# Nanobody design against a stress-response A/B barrel protein

The target is a stress-response A/B barrel domain-containing protein from Nyssaceae.

Target sequence: MGKFRSITLIKLKEGDREEECVRMLEEQAKAKGLVIKSIEIEIGEDKITPEPLRHGFTHILMITFHTKEDFVAYRCDPKNAKFPSALSKSIEDLLIFNYEAVEL

Starting nanobody, numbered sequentially along the chain: QVQLQESGGGLVQPGGSLRLSCAASGSVSRFSNMGWYRQAPGKQREPVAISSILGFTWYAEPVKGRFTISRDNAQNKVYLQMNSLKPEDTAVYYCWLYNVIGGDESWGQGTQVTVSS

In silico complex, binder last:
Amino acid sequence: MGKFRSITLIKLKEGDREEECVRMLEEQAKAKGLVIKSIEIEIGEDKITPEPLRHGFTHILMITFHTKEDFVAYRCDPKNAKFPSALSKSIEDLLIFNYEAVEL
Amino acid sequence: QVQLQESGGGLVQPGGSLRLSCAASGSVSRFSNMGWYRQAPGKQREPVAISSILGFTWYAEPVKGRFTISRDNAQNKVYLQMNSLKPEDTAVYYCWLYNVIGGDESWGQGTQVTVSS
């Protein structure tokens, strides 16, 4: 069974708080990684693509799950359903894309 | 601001059924989770069923197979069909909505469900 991947592109509002927001996401991801050992979390900032070509999205959060069931459990769990308040207020928009990877 | 209006609670005998409804109005985001929590006397409020923005559903273990959550995104409504009710399901049931962008959490006033002979 291929891995299931969840991608969230994040459009952060303009400001100097991107690093703080990323750190909060990293801390939450590390805590969940200690509890949910079947997940891998990657966070990144696009510092290469000009804004019009990335449609204003600034950051990517990518989570790899062993199964779709693990993804559903993670996303629906009330303990995982909320961002920290400061981060939530810094988000302008999201783009969510989920897929089951095909190994070639 | 989001306002939530519950209905459908009441008194029912063990083995009976009830259907809870909740209508959301106001600033409901397309990135919202909706669902139901409950609180029995002397206990903490606990999640019962959640319908995510992706259409996946989550159920607390004690209600799996008996309760079904459904959602009407066009009308911003969420429903909880409760079958095979047991006395331990007695609680105040709260509609819940979380807007992922902005981080706003909203609660209904609650509707009493009582399962008793």

All structures and changes in binding reported here are predicted, not measured.

1. The variant is Y98S, in CDR3. Binder Y98 rests against target A81 and K82 and hydrogen-bonds to the backbone of F83. The predicted interface is better than that of the starting design, so this becomes the current lead. S98 makes no lasting contact, while binder F56 gains target R75. Removing the bulky ring may let the binder settle better elsewhere.

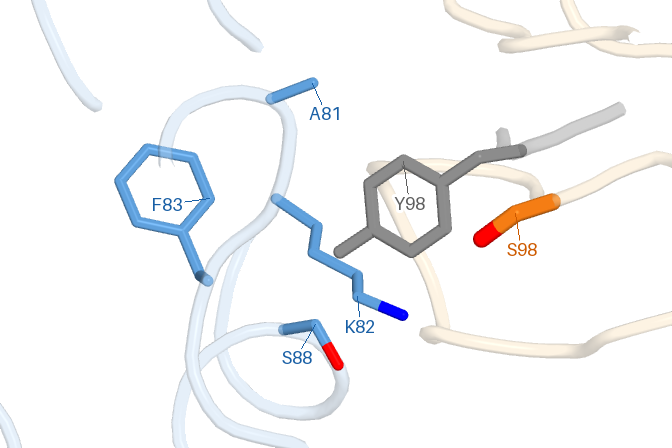
Y98S near target A81, K82 and F83, with the old side chain gray, the new one orange and target residues blue. Only one of the repeated predictions is pictured each time, with dashes for its possible hydrogen bonds; the text follows the consensus of the predictions, so the two can differ.

2. I101V shortens a CDR3 side chain that touches target I91, D93 and L94. With this replacement, binding would probably be compromised, and the current lead stays. Valine keeps I91 and L94 but loses D93, suggesting that isoleucine's extra carbon helps fill this site.

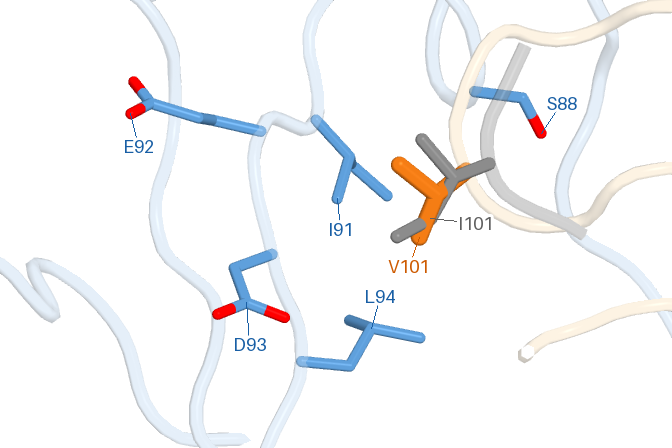
I101V near target I91, D93 and L94.

3. V100N replaces a CDR3 valine that lies against target F83. The replacement seems to hurt predicted binding badly and is dropped. The binder has no reliable modelled placement, so new contacts cannot be read. A polar amide is probably a poor partner for the phenyl ring.

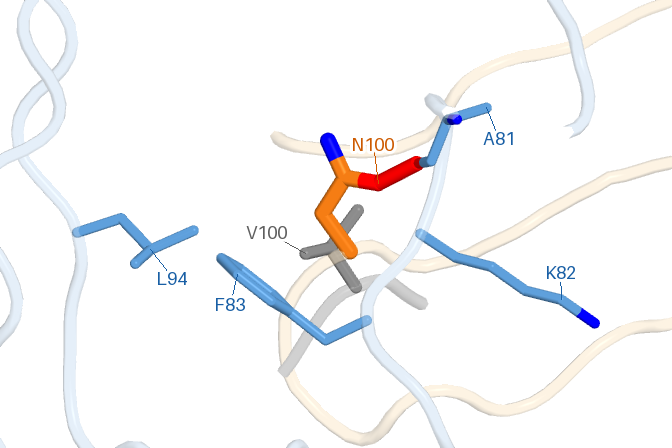
V100N near target F83.

4. V100N and I101V are combined, altering the binder's contacts with target F83 and with I91, D93 and L94, respectively. Predicted binding drops sharply, and neither is kept. Again the model cannot place the binder with confidence. V100N does this alone, so it is probably the main cause.

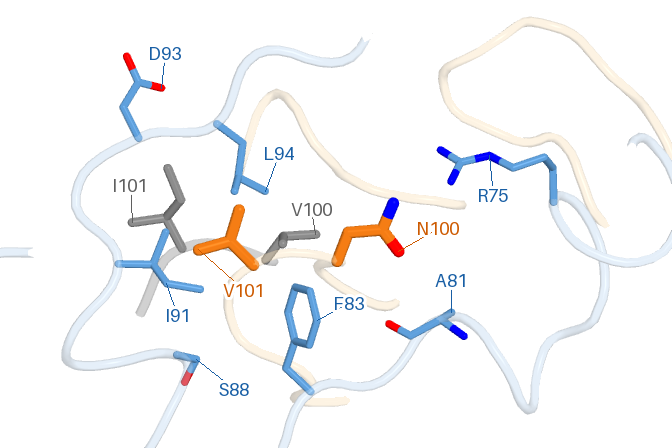
V100N and I101V near target F83, I91, D93 and L94.

5. I50V and T57N are made together in CDR2, where I50 touches target P78 and T57 grazes C76. The interface is likely better than that of the current lead, and both are carried forward. V50 retains P78, and N57 only brushes V72. Binder P47, S52 and I53 gain target P78, C76 and I96, respectively, while binder N33, F56 and I101 lose their contacts with A81, R75 and L94. The benefit may come from this resettling, but neither replacement can be credited alone.

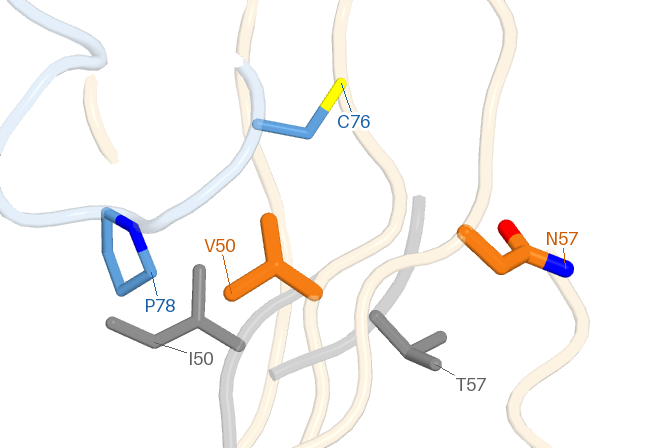
I50V and T57N near target C76 and P78.

6. This variant pairs F56S in CDR2 with G102T in CDR3. Binder F56 nestles among target F4, K68, F71, V72 and C76, and G102 forms a backbone-to-backbone hydrogen bond with S88. Binding would probably be severely compromised, so the current lead stands. Both new residues merely skim their partners, and binder W58 and V100 lose target A73 and F83. Serine likely leaves a largely hydrophobic site unfilled, and threonine may disturb the backbone pairing, though the two effects are not separated.

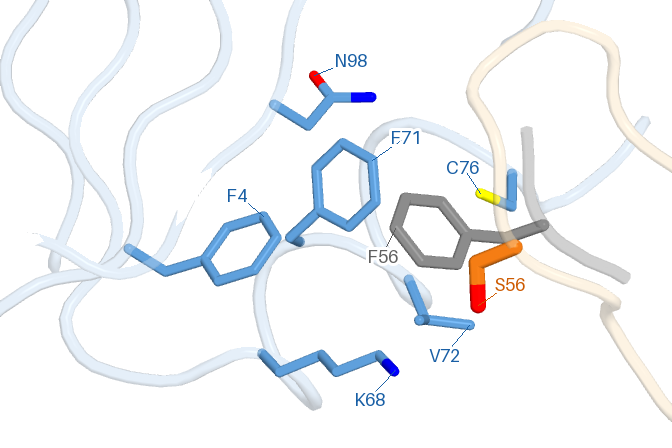
F56S near target F4, K68, F71, V72 and C76.

7. W58F changes a CDR2 tryptophan that spans target A73, C76, D77 and P78 and hydrogen-bonds to the A73 backbone. It seems to hurt predicted binding and is not kept. F58 touches only P78, and the binder shifts, with its L54 moving from target F71 toward N80 and A81. Phenylalanine lacks the indole's breadth and its NH donor, which probably anchor the loop together.

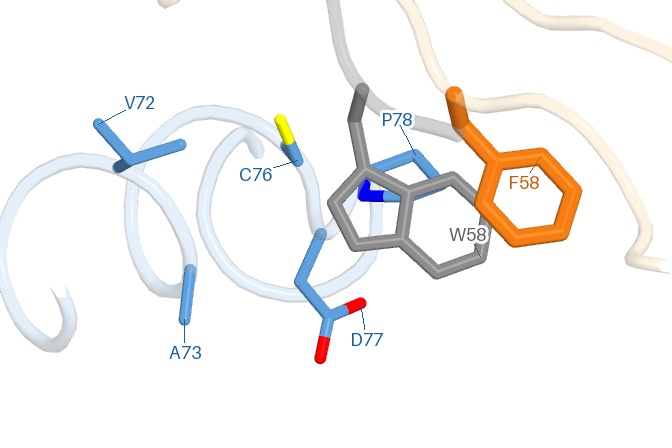
W58F near target A73, C76, D77 and P78.

8. F31Y adds a hydroxyl to a CDR1 ring that sits against target L94. Predicted binding drops, leaving the current lead in place. Y31 keeps that contact and adds hydrogen bonds to D93 and the L94 backbone, but binder W58 loses its bond to target A73. The new bonds may not repay that loss or the cost of stripping water from the hydroxyl.

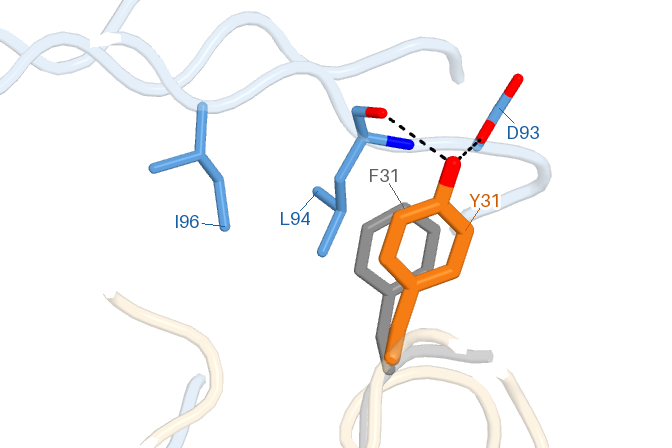
F31Y near target D93, L94 and I96.

9. W58R puts arginine in place of the binder's indole, which covers target A73 and C76 through P78. The interface is likely far worse than that of the current lead, and the variant is set aside. No dependable binding arrangement emerges. A flexible, charged chain probably cannot stand in for a broad, flat ring.

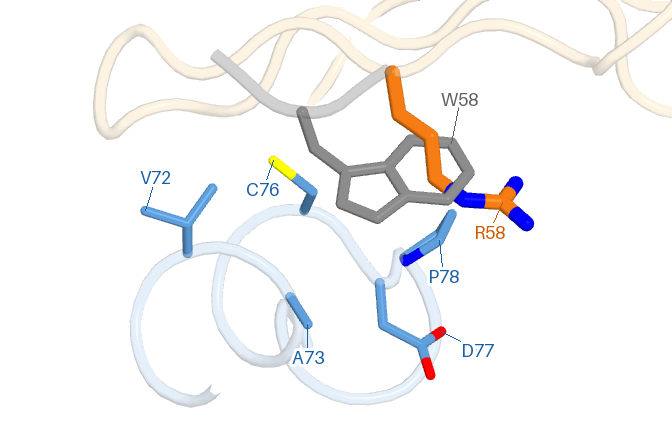
W58R near target A73, C76, D77 and P78.

10. I53F enlarges a CDR2 residue whose one target contact is I96. With it, binding would probably be improved, and this variant becomes the current lead. F53 reaches F83 and L94 as well as I96. The aromatic ring appears to cover a hydrophobic patch that isoleucine only partly reaches.

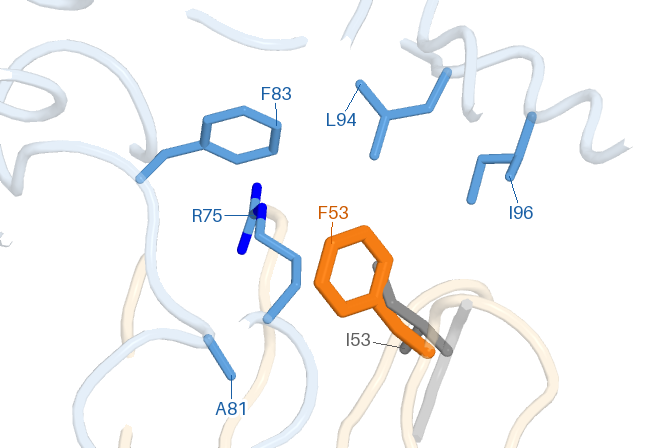
I53F near target F83, L94 and I96.

11. N99S alters a CDR3 residue with no persistent target contact. It seems to hurt predicted binding greatly and is not adopted. S99 also stays clear of the target, while binder Y37, S52 and F53 lose target P78, C76 and L94, respectively. Direct contacts at position 99 do not explain this; asparagine may support the loop's shape.

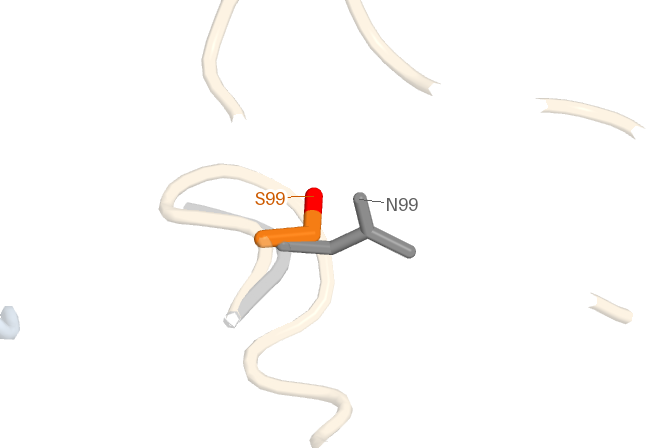
N99S, with no target residue close enough to be drawn.

12. F53Y adds a hydroxyl to the binder ring lying on target F83, L94 and I96. Predicted binding stays about level, and the current lead retains F53. Tyrosine holds L94 and I96 and trades the F83 contact for a hydrogen bond to R75. The gain and loss seem to cancel.

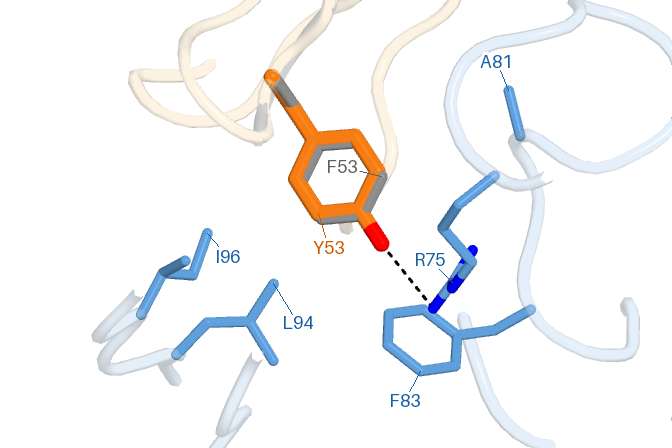
F53Y near target R75, F83, L94 and I96.

13. W58R is now made on the lead carrying F53, where W58 still bonds to the target's A73 backbone and covers A73, C76, D77 and P78. The interface is likely far worse than that of the current lead, which stays. R58 touches A73 and C76 but loses the hydrogen bond, D77 and P78. Binder Y37 and P47 also lose target P78, suggesting that tryptophan steadies the neighboring contacts.

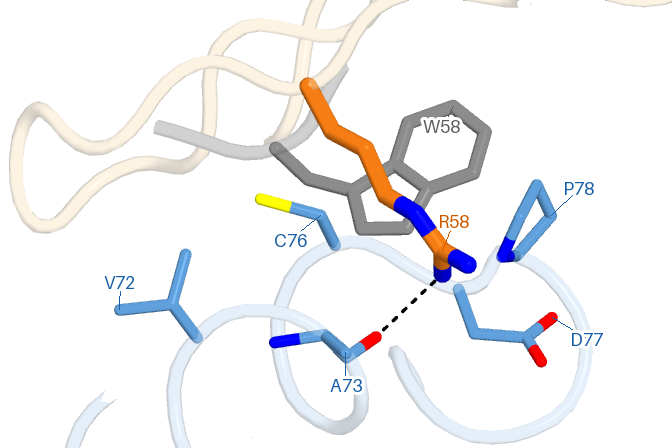
W58R near target V72, A73, C76, D77 and P78.

14. W96I replaces a CDR3 tryptophan that rests on target P78. Binding would probably be greatly compromised, so tryptophan is retained. Binder I96 makes no stable contact, and binder Y37, P47 and V50 all lose P78 too. Proline stacks well on aromatic rings, and the indole probably holds together the cluster around it.

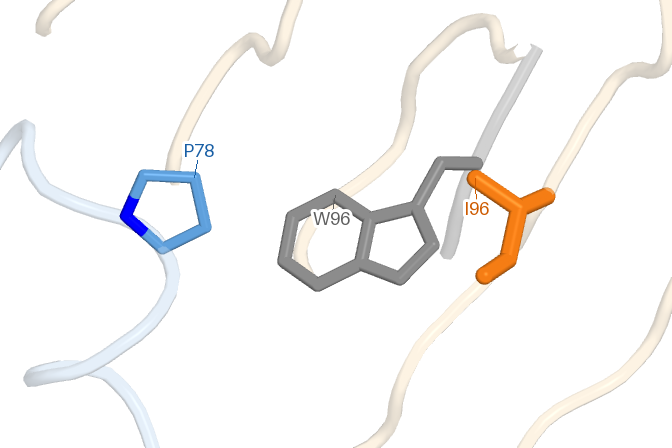
W96I near target P78.

15. F56L changes the CDR2 ring that contacts target F4, K68, F71, V72, C76 and N98. It seems to hurt predicted binding severely and is discarded. L56 reaches only F71 and C76, and binder S52, F53 and L54 each lose a contact. Hydrophobicity alone appears insufficient here; the site probably needs the ring's size and shape.

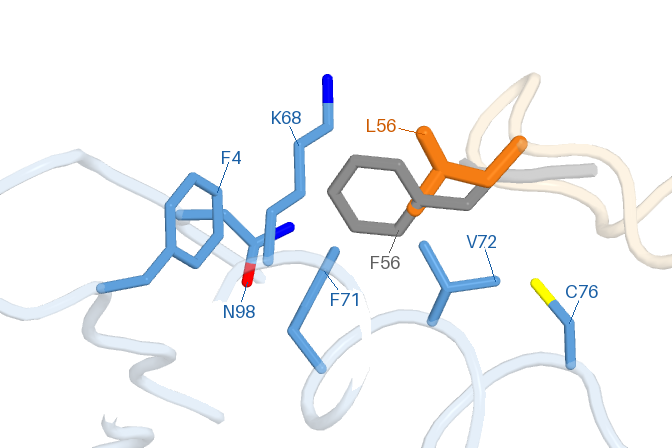
F56L near target F4, K68, F71, V72, C76 and N98.

16. S52T in CDR2 is combined with G103L in CDR3. Binder S52 sits against target C76, and G103 only grazes S88. Predicted binding drops sharply, and neither replacement is kept. T52 just brushes R75 and C76, while L103 meets S85. Binder P47 and V50 lose target P78, and F53 loses L94. Added bulk at either position may displace the binder, but this variant cannot show which is responsible.

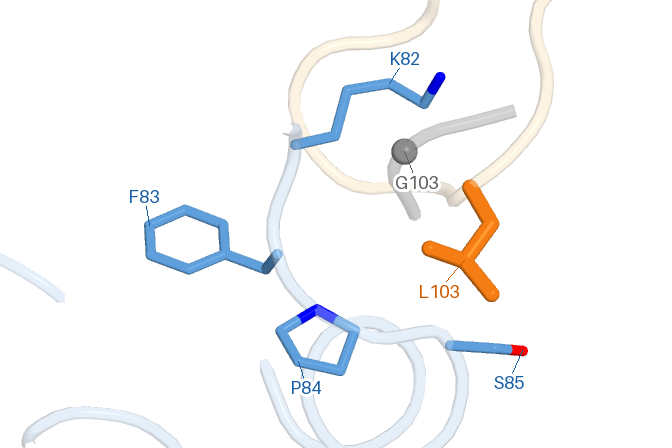
G103L near target K82, F83, P84 and S85, with the old binder laid onto the new pose.

The best design overall is variant 10, carrying I50V, I53F, T57N and Y98S. It is predicted to bind far better than the starting design, with a confidently modelled interface.

Final sequence: QVQLQESGGGLVQPGGSLRLSCAASGSVSRFSNMGWYRQAPGKQREPVAVSSFLGFNWYAEPVKGRFTISRDNAQNKVYLQMNSLKPEDTAVYYCWLSNVIGGDESWGQGTQVTVSS

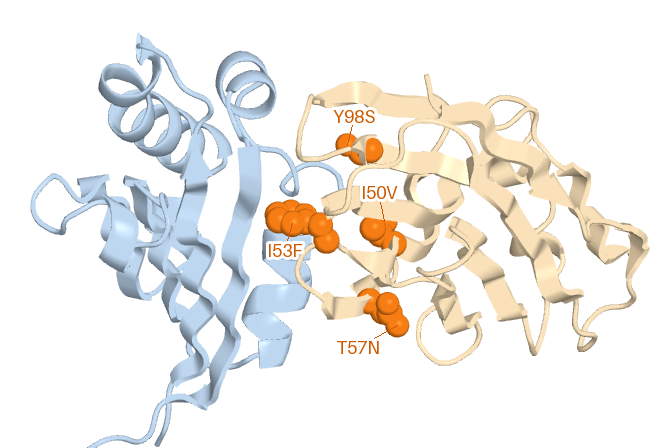
The final complex, with the target pale blue, the binder pale orange and side chains that differ from the start as orange spheres.

The predictions favor a binder that covers this target's nonpolar surfaces with large rings. These are phenylalanine at 56 against target F4, F71, V72 and C76; tryptophan at 58 across A73, C76, D77 and P78, bonded to the A73 backbone; and tryptophan at 96 on P78. Phenylalanine or tyrosine suits position 53, over target L94 and I96, while nearby position 31 prefers phenylalanine.

In CDR3, the predictions favor valine at 100 against target F83, isoleucine at 101 against I91 and D93, serine over tyrosine at 98, and asparagine at 99 despite its lack of direct contact. The final model also has salt bridges from binder R30 to target D93 and from E105 to K82, though neither binder residue is varied.

The predictions disfavor shrinking the rings at 56, 58 or 96, placing a charge at 58, and putting a polar side chain at 100. Adding bulk at binder S52, G102 or G103 also looks risky, on the weaker evidence of paired replacements.